# Editing a helical minibinder against a YkgJ family protein

The surface this binder covered was made mostly of loops, with a short stretch of helix and a little strand. It displayed aromatic rings, prolines, leucines and alanines, along with acidic and basic side chains. It belonged to a YkgJ family cysteine cluster protein from Actinomycetota, and the sequence used may be one domain of that protein.

Target: MPDGGRHDEGDLPAGDFSAWMTEMRGALRGEHGADVPCGGCTACCTSSQFVHIGPDEADTLSHVPAALLFPAPRLPRGHVLLGYDEHGRCPMLVDDTCSIYEHRPRACRTYDCRVFPAAGLGVDDDKPLIARRARRWRFSHPTRADQARHDAVRAAAAYLQEHAGSLPRGAVPSDATKLAVLAVELHEAFLGRDGGTGEATVVEPGPREVQVELGRRW

Starting binder: MSDRLEELERQLEEIAKTLSKPQRKEAVRVLRQAMKELAESGDLDEAEEWLAEVKAYYAERRR

Here is the predicted structure of the unmutated complex.
Amino acid sequence: MPDGGRHDEGDLPAGDFSAWMTEMRGALRGEHGADVPCGGCTACCTSSQFVHIGPDEADTLSHVPAALLFPAPRLPRGHVLLGYDEHGRCPMLVDDTCSIYEHRPRACRTYDCRVFPAAGLGVDDDKPLIARRARRWRFSHPTRADQARHDAVRAAAAYLQEHAGSLPRGAVPSDATKLAVLAVELHEAFLGRDGGTGEATVVEPGPREVQVELGRRW
Amino acid sequence: MSDRLEELERQLEEIAKTLSKPQRKEAVRVLRQAMKELAESGDLDEAEEWLAEVKAYYAERRR
């Protein structure tokens, strides 16, 4: 069957940009899970995603069959992955519903495909279902600050892509999700204030300023 | 496919035999995908080390 795209897959409200950013940054800091209005979407669970689970995530570890977990390569002992099958499906996805939703790994609780339209970035080429969903999200910008922040995130992402060759090796992720998250984390370096109005505006920082900010996070 | 990759597949199957039959089928499916990605993006020495870690991990969980 075709992918079911015969439905009208119109725009989806992503929320007010500043409110979304506050929510997302809190989720990344571990203060809560992300509240992504996915509805019935299973794109991230069916797109060949390895899900990292740390040794501190005891609740998740107790709810996933041990046979479906395996050590994460290149990480210390205790870090594991939940993989996917030959169809790209998470084995915990049962009847198109996450069977452990209330016990989701941190990675799943903090994954937010709205980060791609926030950064103006495409999803990795091998994740077409996520790309289709991400293209539908539309942020609202009730204030000038919402618009300036969104523009700053896009400017940060564009800067990172344009200058990847001149930045320290490994400072700019090749993974589209990590790149988009980095752009969100760096966006404040691309914000300034209009001297006349005092309103938030987008500026481009000098290359040294970006390198310093990357070093703090690196 | 290289001889080393075939040996990794054999090791994967041996590791899976240490699991109960219901778990074995699904475990093989997810492990094979992980091994394929590791072999494509890294080197086969890393894949061999990783499989040894998987074997040890499953042995610990039988206790």

The 63-residue minibinder faced the target mainly with its second and third helices. Each mutant was built from the best design so far, the incumbent, and compared with it. All structures and outcomes here were predicted by a model, and none was measured.

## A34D and E53R

The binder's Ala34, in helix 2, lay against the target's Phe50 and Phe70, while its Glu53, in helix 3, touched the target's Pro71. Given A34D and E53R together, the model expected greatly diminished binding.

The mutant had no reliable placement on the target. Burying aspartate against aromatic rings was probably costly, but the paired edits could not be judged separately.

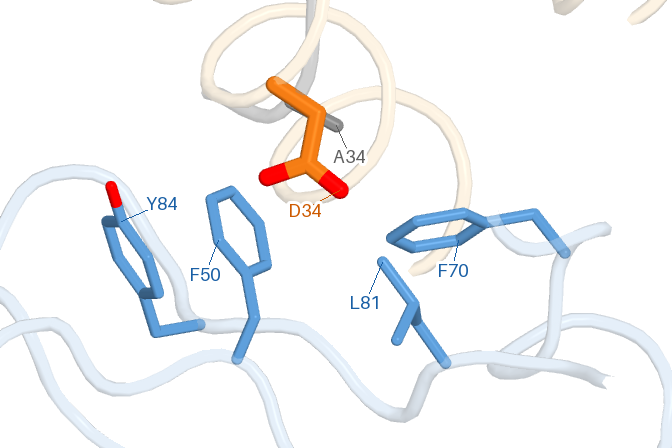
A34D overlaid on the incumbent's pose, with the old side chain gray, the new one orange, and the target's Phe50, Phe70, Leu81 and Tyr84 blue. Each close-up shows one of several predicted models, with close polar atoms joined by dashes; only those that persist from model to model count as bonds in the text.

## L31Q

The binder's Leu31, in helix 2, rested on the target's Phe70. The L31Q mutant was predicted to bind worse and was dropped.

The model could not settle on a bound arrangement. Glutamine is near leucine in size, but its amide needs hydrogen bonds that a phenyl ring would supply poorly.

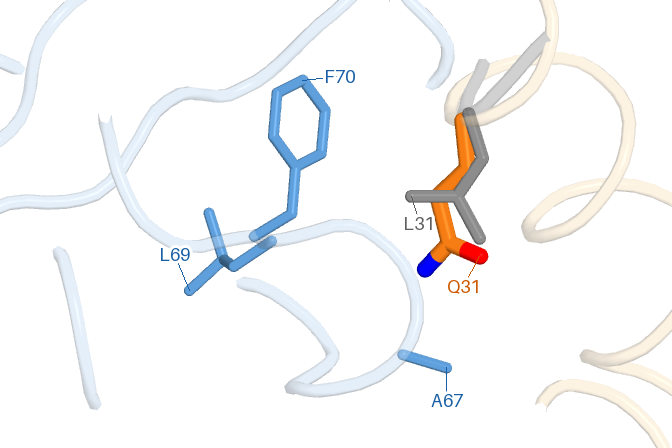
L31Q near the target's Ala67, Leu69 and Phe70.

## L31Y

This mutant replaced the same leucine, beside the target's Phe70, with tyrosine. When L31Y was applied, predicted binding went down sharply.

Again no dependable complex emerged. Stacking rings can be favorable, but tyrosine may have been too bulky here. Together with L31Q, this suggested a need for a nonpolar side chain of moderate size.

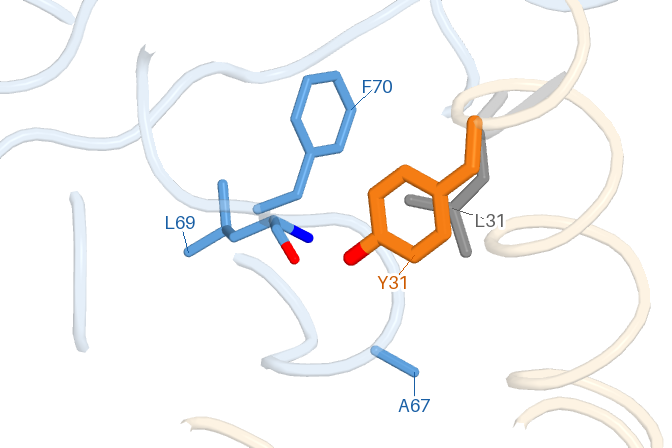
L31Y overlaid on the incumbent's pose, near the target's Ala67, Leu69 and Phe70.

## L19F and E53Y

The binder's Leu19, in a loop, touched the target's Ala67, and its Glu53 touched the target's Pro71. With L19F and E53Y, the binder was predicted to hold the target less firmly.

Its position on the target became uncertain. Either new ring could have crowded its surroundings, so neither could be singled out.

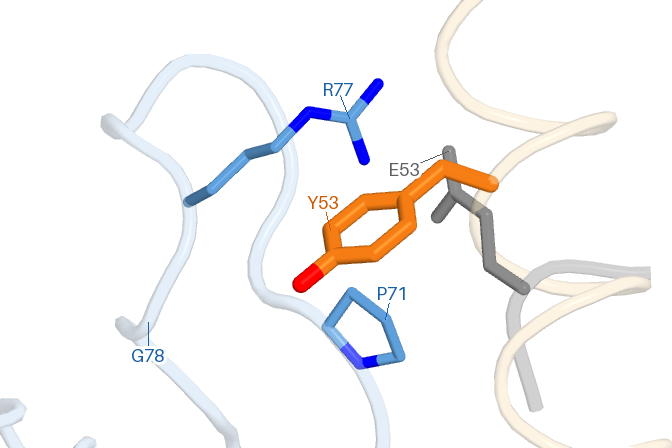
E53Y near the target's Pro71, Arg77 and Gly78.

## Q33P

The binder's Gln33, in helix 2, lay along the target's Tyr84, Asp85 and Glu86. Given Q33P, the model expected improved binding, and this mutant became the incumbent.

Pro33 kept Tyr84 and Asp85 but not Glu86. The binder's Val30 shifted from the target's Gly83 and Tyr84 to Leu68, and the binder's Glu26 left the target's Pro91. Proline usually strains a helix, but here its ring may have suited the tyrosine or helped reseat the helix.

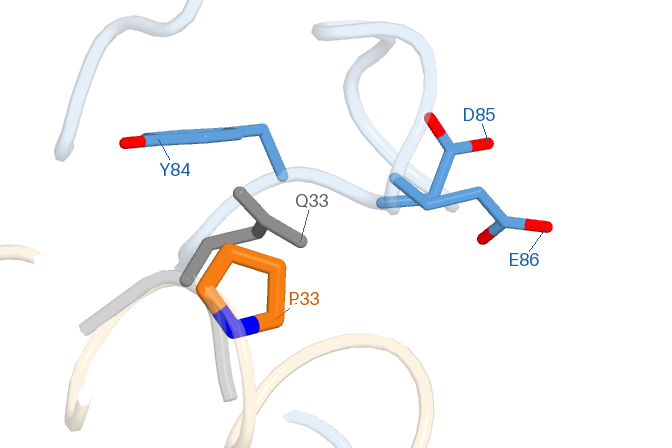
Q33P near the target's Tyr84, Asp85 and Glu86.

## E60K

The binder's Glu60, in helix 3, formed a salt bridge with the target's Arg77. The E60K mutant brought no clear gain or loss in predicted binding, so the incumbent stayed.

Lys60 now put a positive charge near the arginine. That this was tolerated suggested the bridge contributed little, as is common for charge pairs exposed to water.

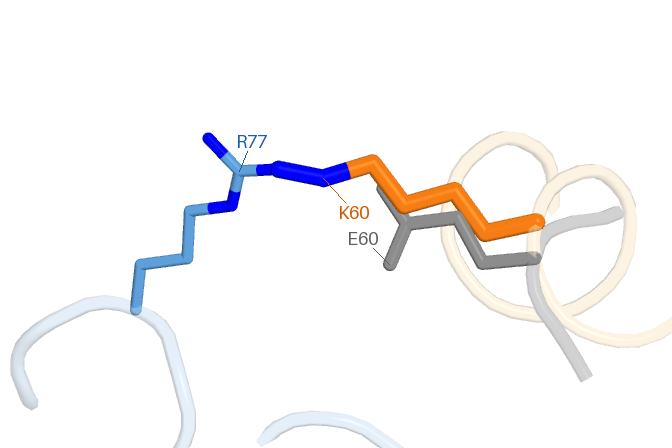
E60K near the target's Arg77.

## V30R

The binder's Val30, in helix 2, sat among the target's Leu68, Phe70 and Pro91. When V30R was applied, predicted binding went down.

Arg30 reached the same residues, but its neighbors rearranged. The binder's Arg29 traded a salt bridge with the target's Asp85 for contact with Glu86, and the binder's Ala27 and Glu37 left the target's Ala67 and Phe50, respectively. A long, charged side chain probably fitted this nonpolar site poorly.

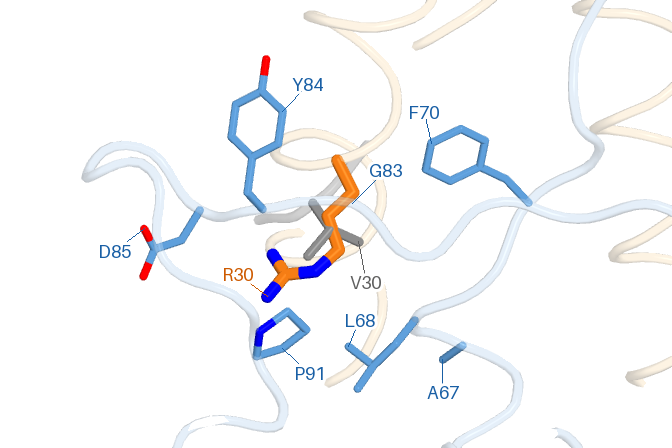
V30R among the target's Leu68, Phe70, Pro91 and neighboring residues.

## V30D

Here aspartate replaced the valine that met the target's Leu68, Phe70 and Pro91. With V30D, the binder was expected to hold the target far less firmly.

Asp30 kept Phe70, touched the target's Gly83 and hydrogen-bonded to the backbone of its Tyr84, but lost Leu68 and Pro91. The binder's Arg29 again lost its salt bridge. New hydrogen bonds apparently could not repay the cost of burying a charge, and neither sign suited this site.

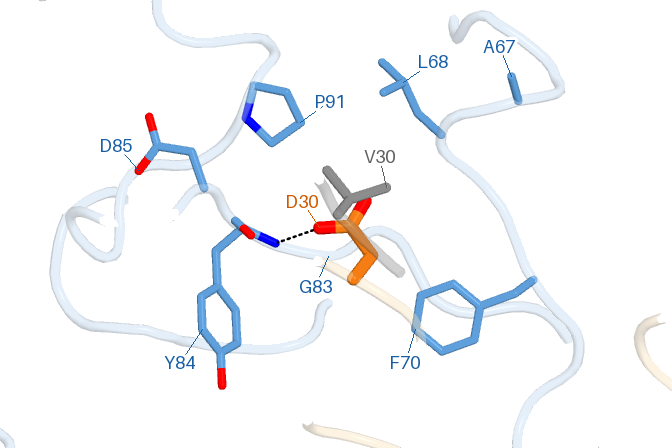
V30D among the target's Leu68, Phe70, Gly83, Tyr84 and Pro91.

## E53A

The binder's Glu53, previously changed only in pairs, lay against the target's Pro71. Given E53A alone, the model expected improved binding, making this the new incumbent.

Ala53 still touched Pro71. Alanine favors helices and may have preserved the useful contact without holding a charge beside a nonpolar ring. The earlier mutants carrying arginine or tyrosine here were consistent with a preference for something small, without proving it.

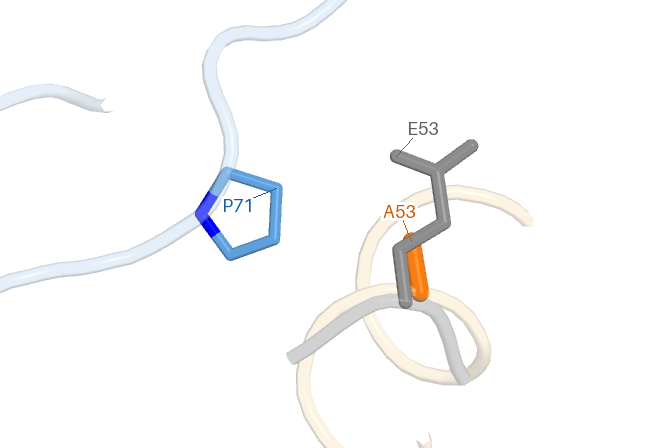
E53A beside the target's Pro71.

## V54M

The binder's Val54, next along helix 3, also touched the target's Pro71. The V54M mutant was predicted to bind far worse and was discarded.

No trustworthy bound structure was found. Methionine is also hydrophobic, so its extra length was the likelier problem in a snug space.

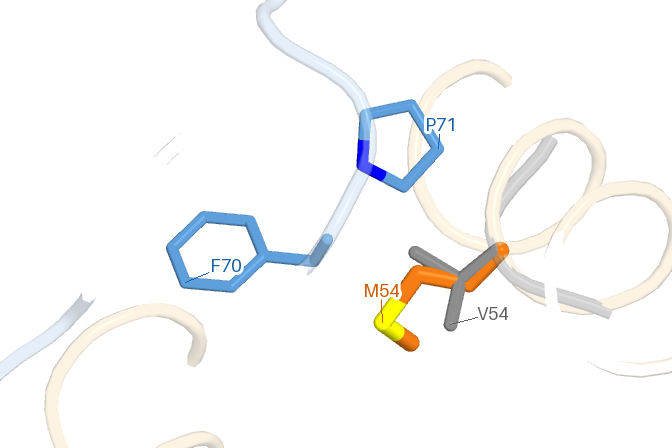
V54M near the target's Phe70 and Pro71.

## P33K and R61V

The binder's Pro33 rested on the target's Tyr84, and its Arg61, late in helix 3, on the target's Ala66. When P33K and R61V were applied, predicted binding fell steeply.

Val61 kept Ala66, but Lys33 only grazed Tyr84. Helix 2 shifted its contacts: the binder's Gln23 and Ala27 left the target's Ala67, and its Val30 left the target's Leu68. Losing proline may have caused this, though a cost from R61V remained possible.

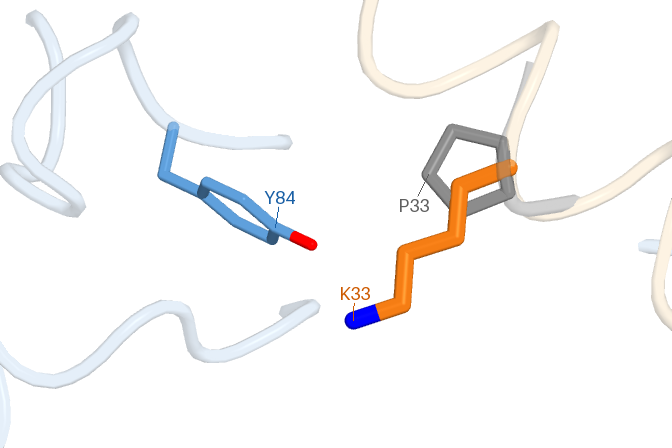
P33K beside the target's Tyr84, with the incumbent overlaid on the mutant's pose.

## P33R

This mutant changed only the binder's Pro33, the partner of the target's Tyr84. With P33R, the binder was predicted to hold the target much less firmly.

Arg33 still touched Tyr84, and the binder's Arg29 gained a salt bridge to the target's Glu86. However, the binder's Val30 moved from the target's Leu68 back to Gly83 and Tyr84. Glutamine, lysine and arginine at position 33 all coincided with Val30 missing Leu68, suggesting that proline helped position the helix.

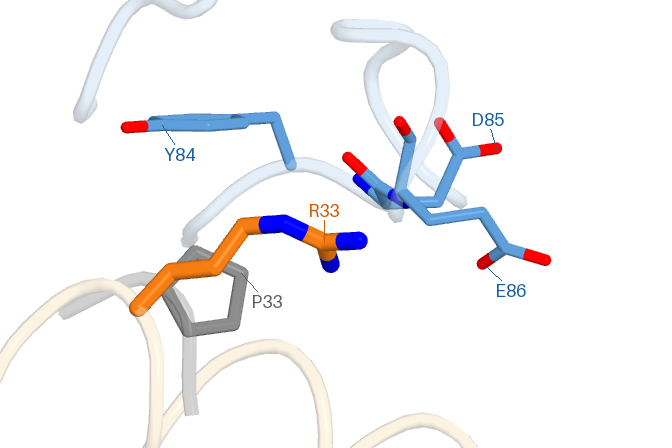
P33R near the target's Tyr84, Asp85 and Glu86.

## E60L

Leucine now replaced the binder's Glu60, which paired with the target's Arg77. Given E60L, the model expected greatly diminished binding.

Leu60 made no lasting contact, and the binder's Tyr57 lost the target's Phe70. Since lysine had been tolerated, the missing salt bridge hardly explained the result. The position may simply prefer a polar side chain.

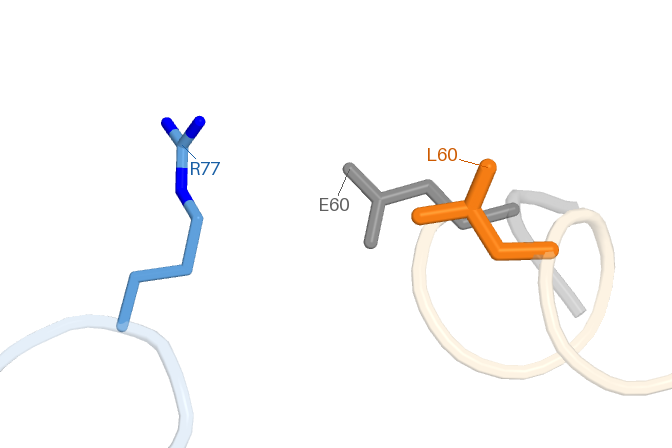
E60L near the target's Arg77.

## L38E

The binder's Leu38, in helix 2, lay against the target's Pro73. The L38E mutant was set aside, with far worse predicted binding.

The model found no convincing way to seat it. Although the target's Arg74 was nearby, glutamate probably removed a hydrophobic contact that mattered more than any charge attraction.

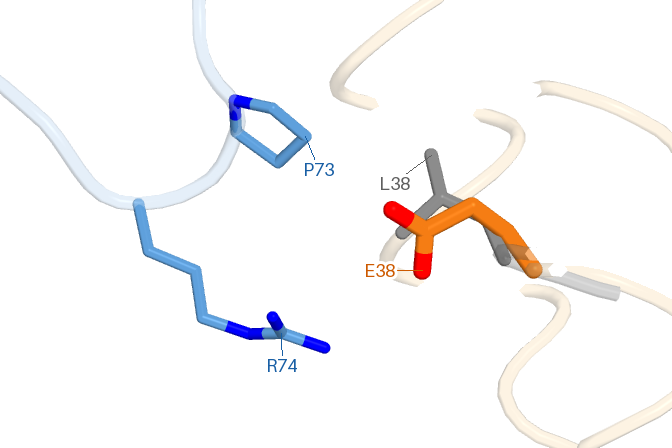
L38E overlaid on the incumbent's pose, near the target's Pro73 and Arg74.

## R62I

The binder's Arg62, near the end of helix 3, had no persistent contact with the target. When R62I was applied, predicted binding went up, and the mutant took over as incumbent.

Ile62 lay against the target's Ala66 and Ala67. Its branched hydrocarbon probably covered their small nonpolar side chains, extending the interface.

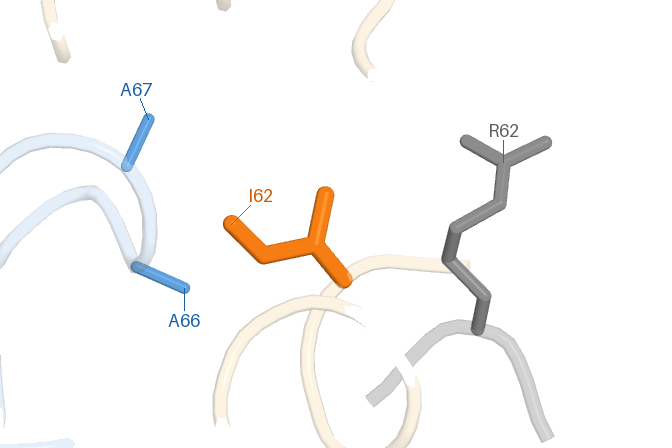
R62I beside the target's Ala66 and Ala67, with the previous design overlaid on the mutant's pose.

## E26D and E37A

In helix 2, the binder's Glu26 touched the target's Leu68, while its Glu37 touched the target's Phe50 and hydrogen-bonded to Tyr84. With E26D and E37A, the binder was expected to hold the target more firmly, and both edits were carried forward.

Asp26 touched the target's Ala67 as well as Leu68. Ala37 kept Phe50 and gave up the hydrogen bond. A closer fit at position 26 or less charge beside Phe50 could have helped, but neither edit was tested alone.

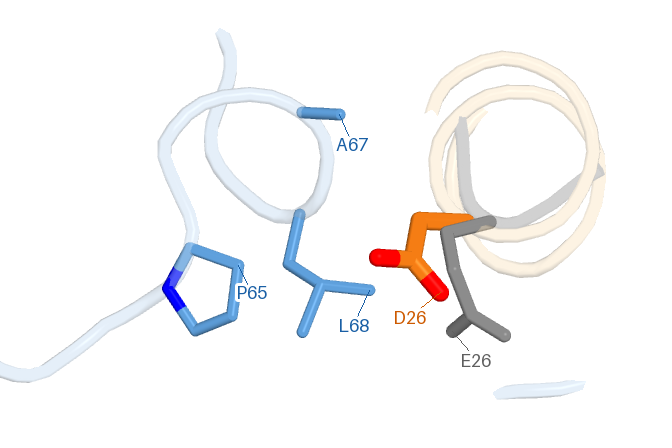
E26D near the target's Pro65, Ala67 and Leu68.

## A37V

The binder's new Ala37 sat against the target's Phe50. Given A37V, the model expected essentially unaltered binding, so alanine stayed.

Val37 touched the same ring and found no new partner. There seemed to be room for a slightly larger group, but little to gain from it.

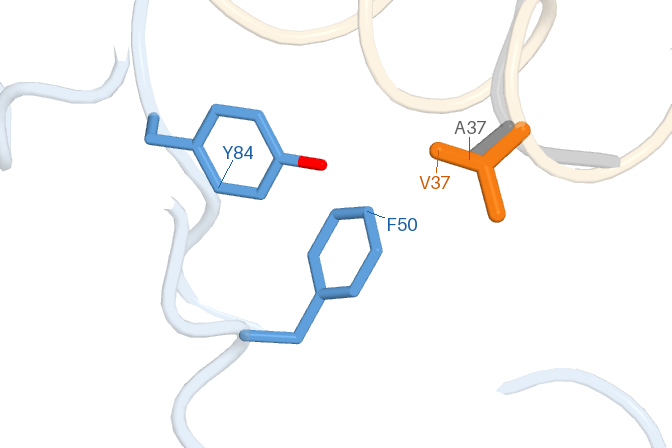
A37V near the target's Phe50 and Tyr84.

## Y58E

The binder's Tyr58, in helix 3, lay on the target's Ala67 and hydrogen-bonded to the backbone of Ala67 and Leu69. The Y58E mutant was predicted to bind far worse and was dropped.

Its placement could not be established. Glutamate lacks both the ring and the hydrogen-donating hydroxyl, so it probably reproduced neither of tyrosine's roles.

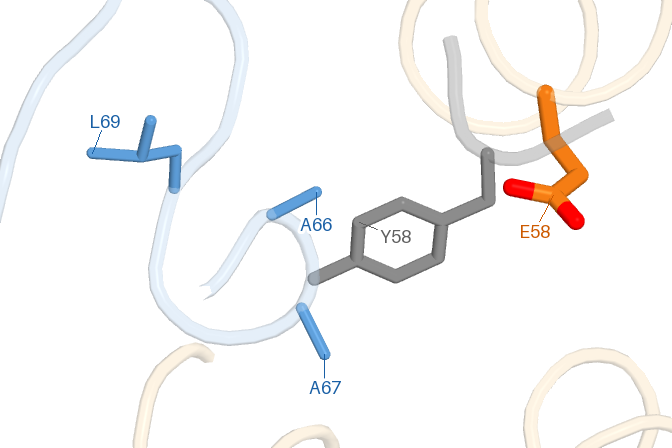
Y58E overlaid on the incumbent's pose, near the target's Ala66, Ala67 and Leu69.

## What this target wants from a binder

The best design carried E26D, Q33P, E37A, E53A and R62I. It was predicted to bind far better than the start, with a confidently modelled interface.

Final binder: MSDRLEELERQLEEIAKTLSKPQRKDAVRVLRPAMKALAESGDLDEAEEWLAAVKAYYAERIR

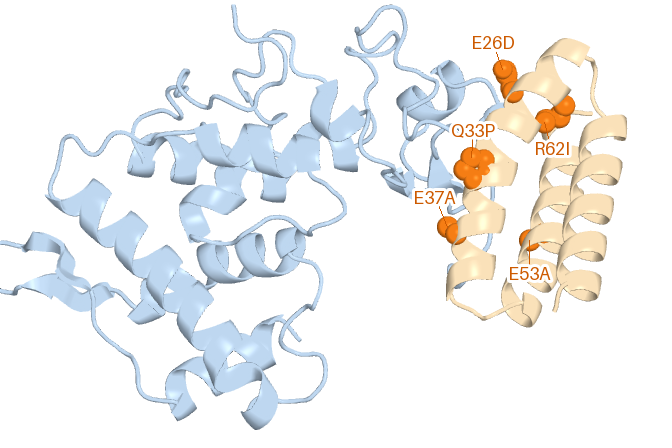
The final complex, with the target pale blue, the binder pale orange and the side chains that differ from the start as orange spheres.

The predictions favored a close, mostly nonpolar fit. In the binder's helix 2, Val30, Leu31 and Ala34 gathered around the target's Phe70, and Leu38 covered the target's Pro73. Proline was preferred at binder position 33, against the target's Tyr84, and either alanine or valine served at 37, against the target's Phe50.

In helix 3, the model favored compact Ala53 and Val54 against the target's Pro71, Tyr58 for hydrogen bonds to the target's backbone, and Ile62 over the target's Ala66 and Ala67. The binder's Trp50 and Tyr57 also lay across the target's Phe70 and Pro71, though neither was varied.

The predictions argued against charge at binder positions 30, 38, 58 and possibly 34, polarity at 31, extra bulk at 31 or 54, long basic side chains at 33, and leucine at 60. Added salt bridges and hydrogen bonds did not rescue mutants that disturbed the nonpolar fit.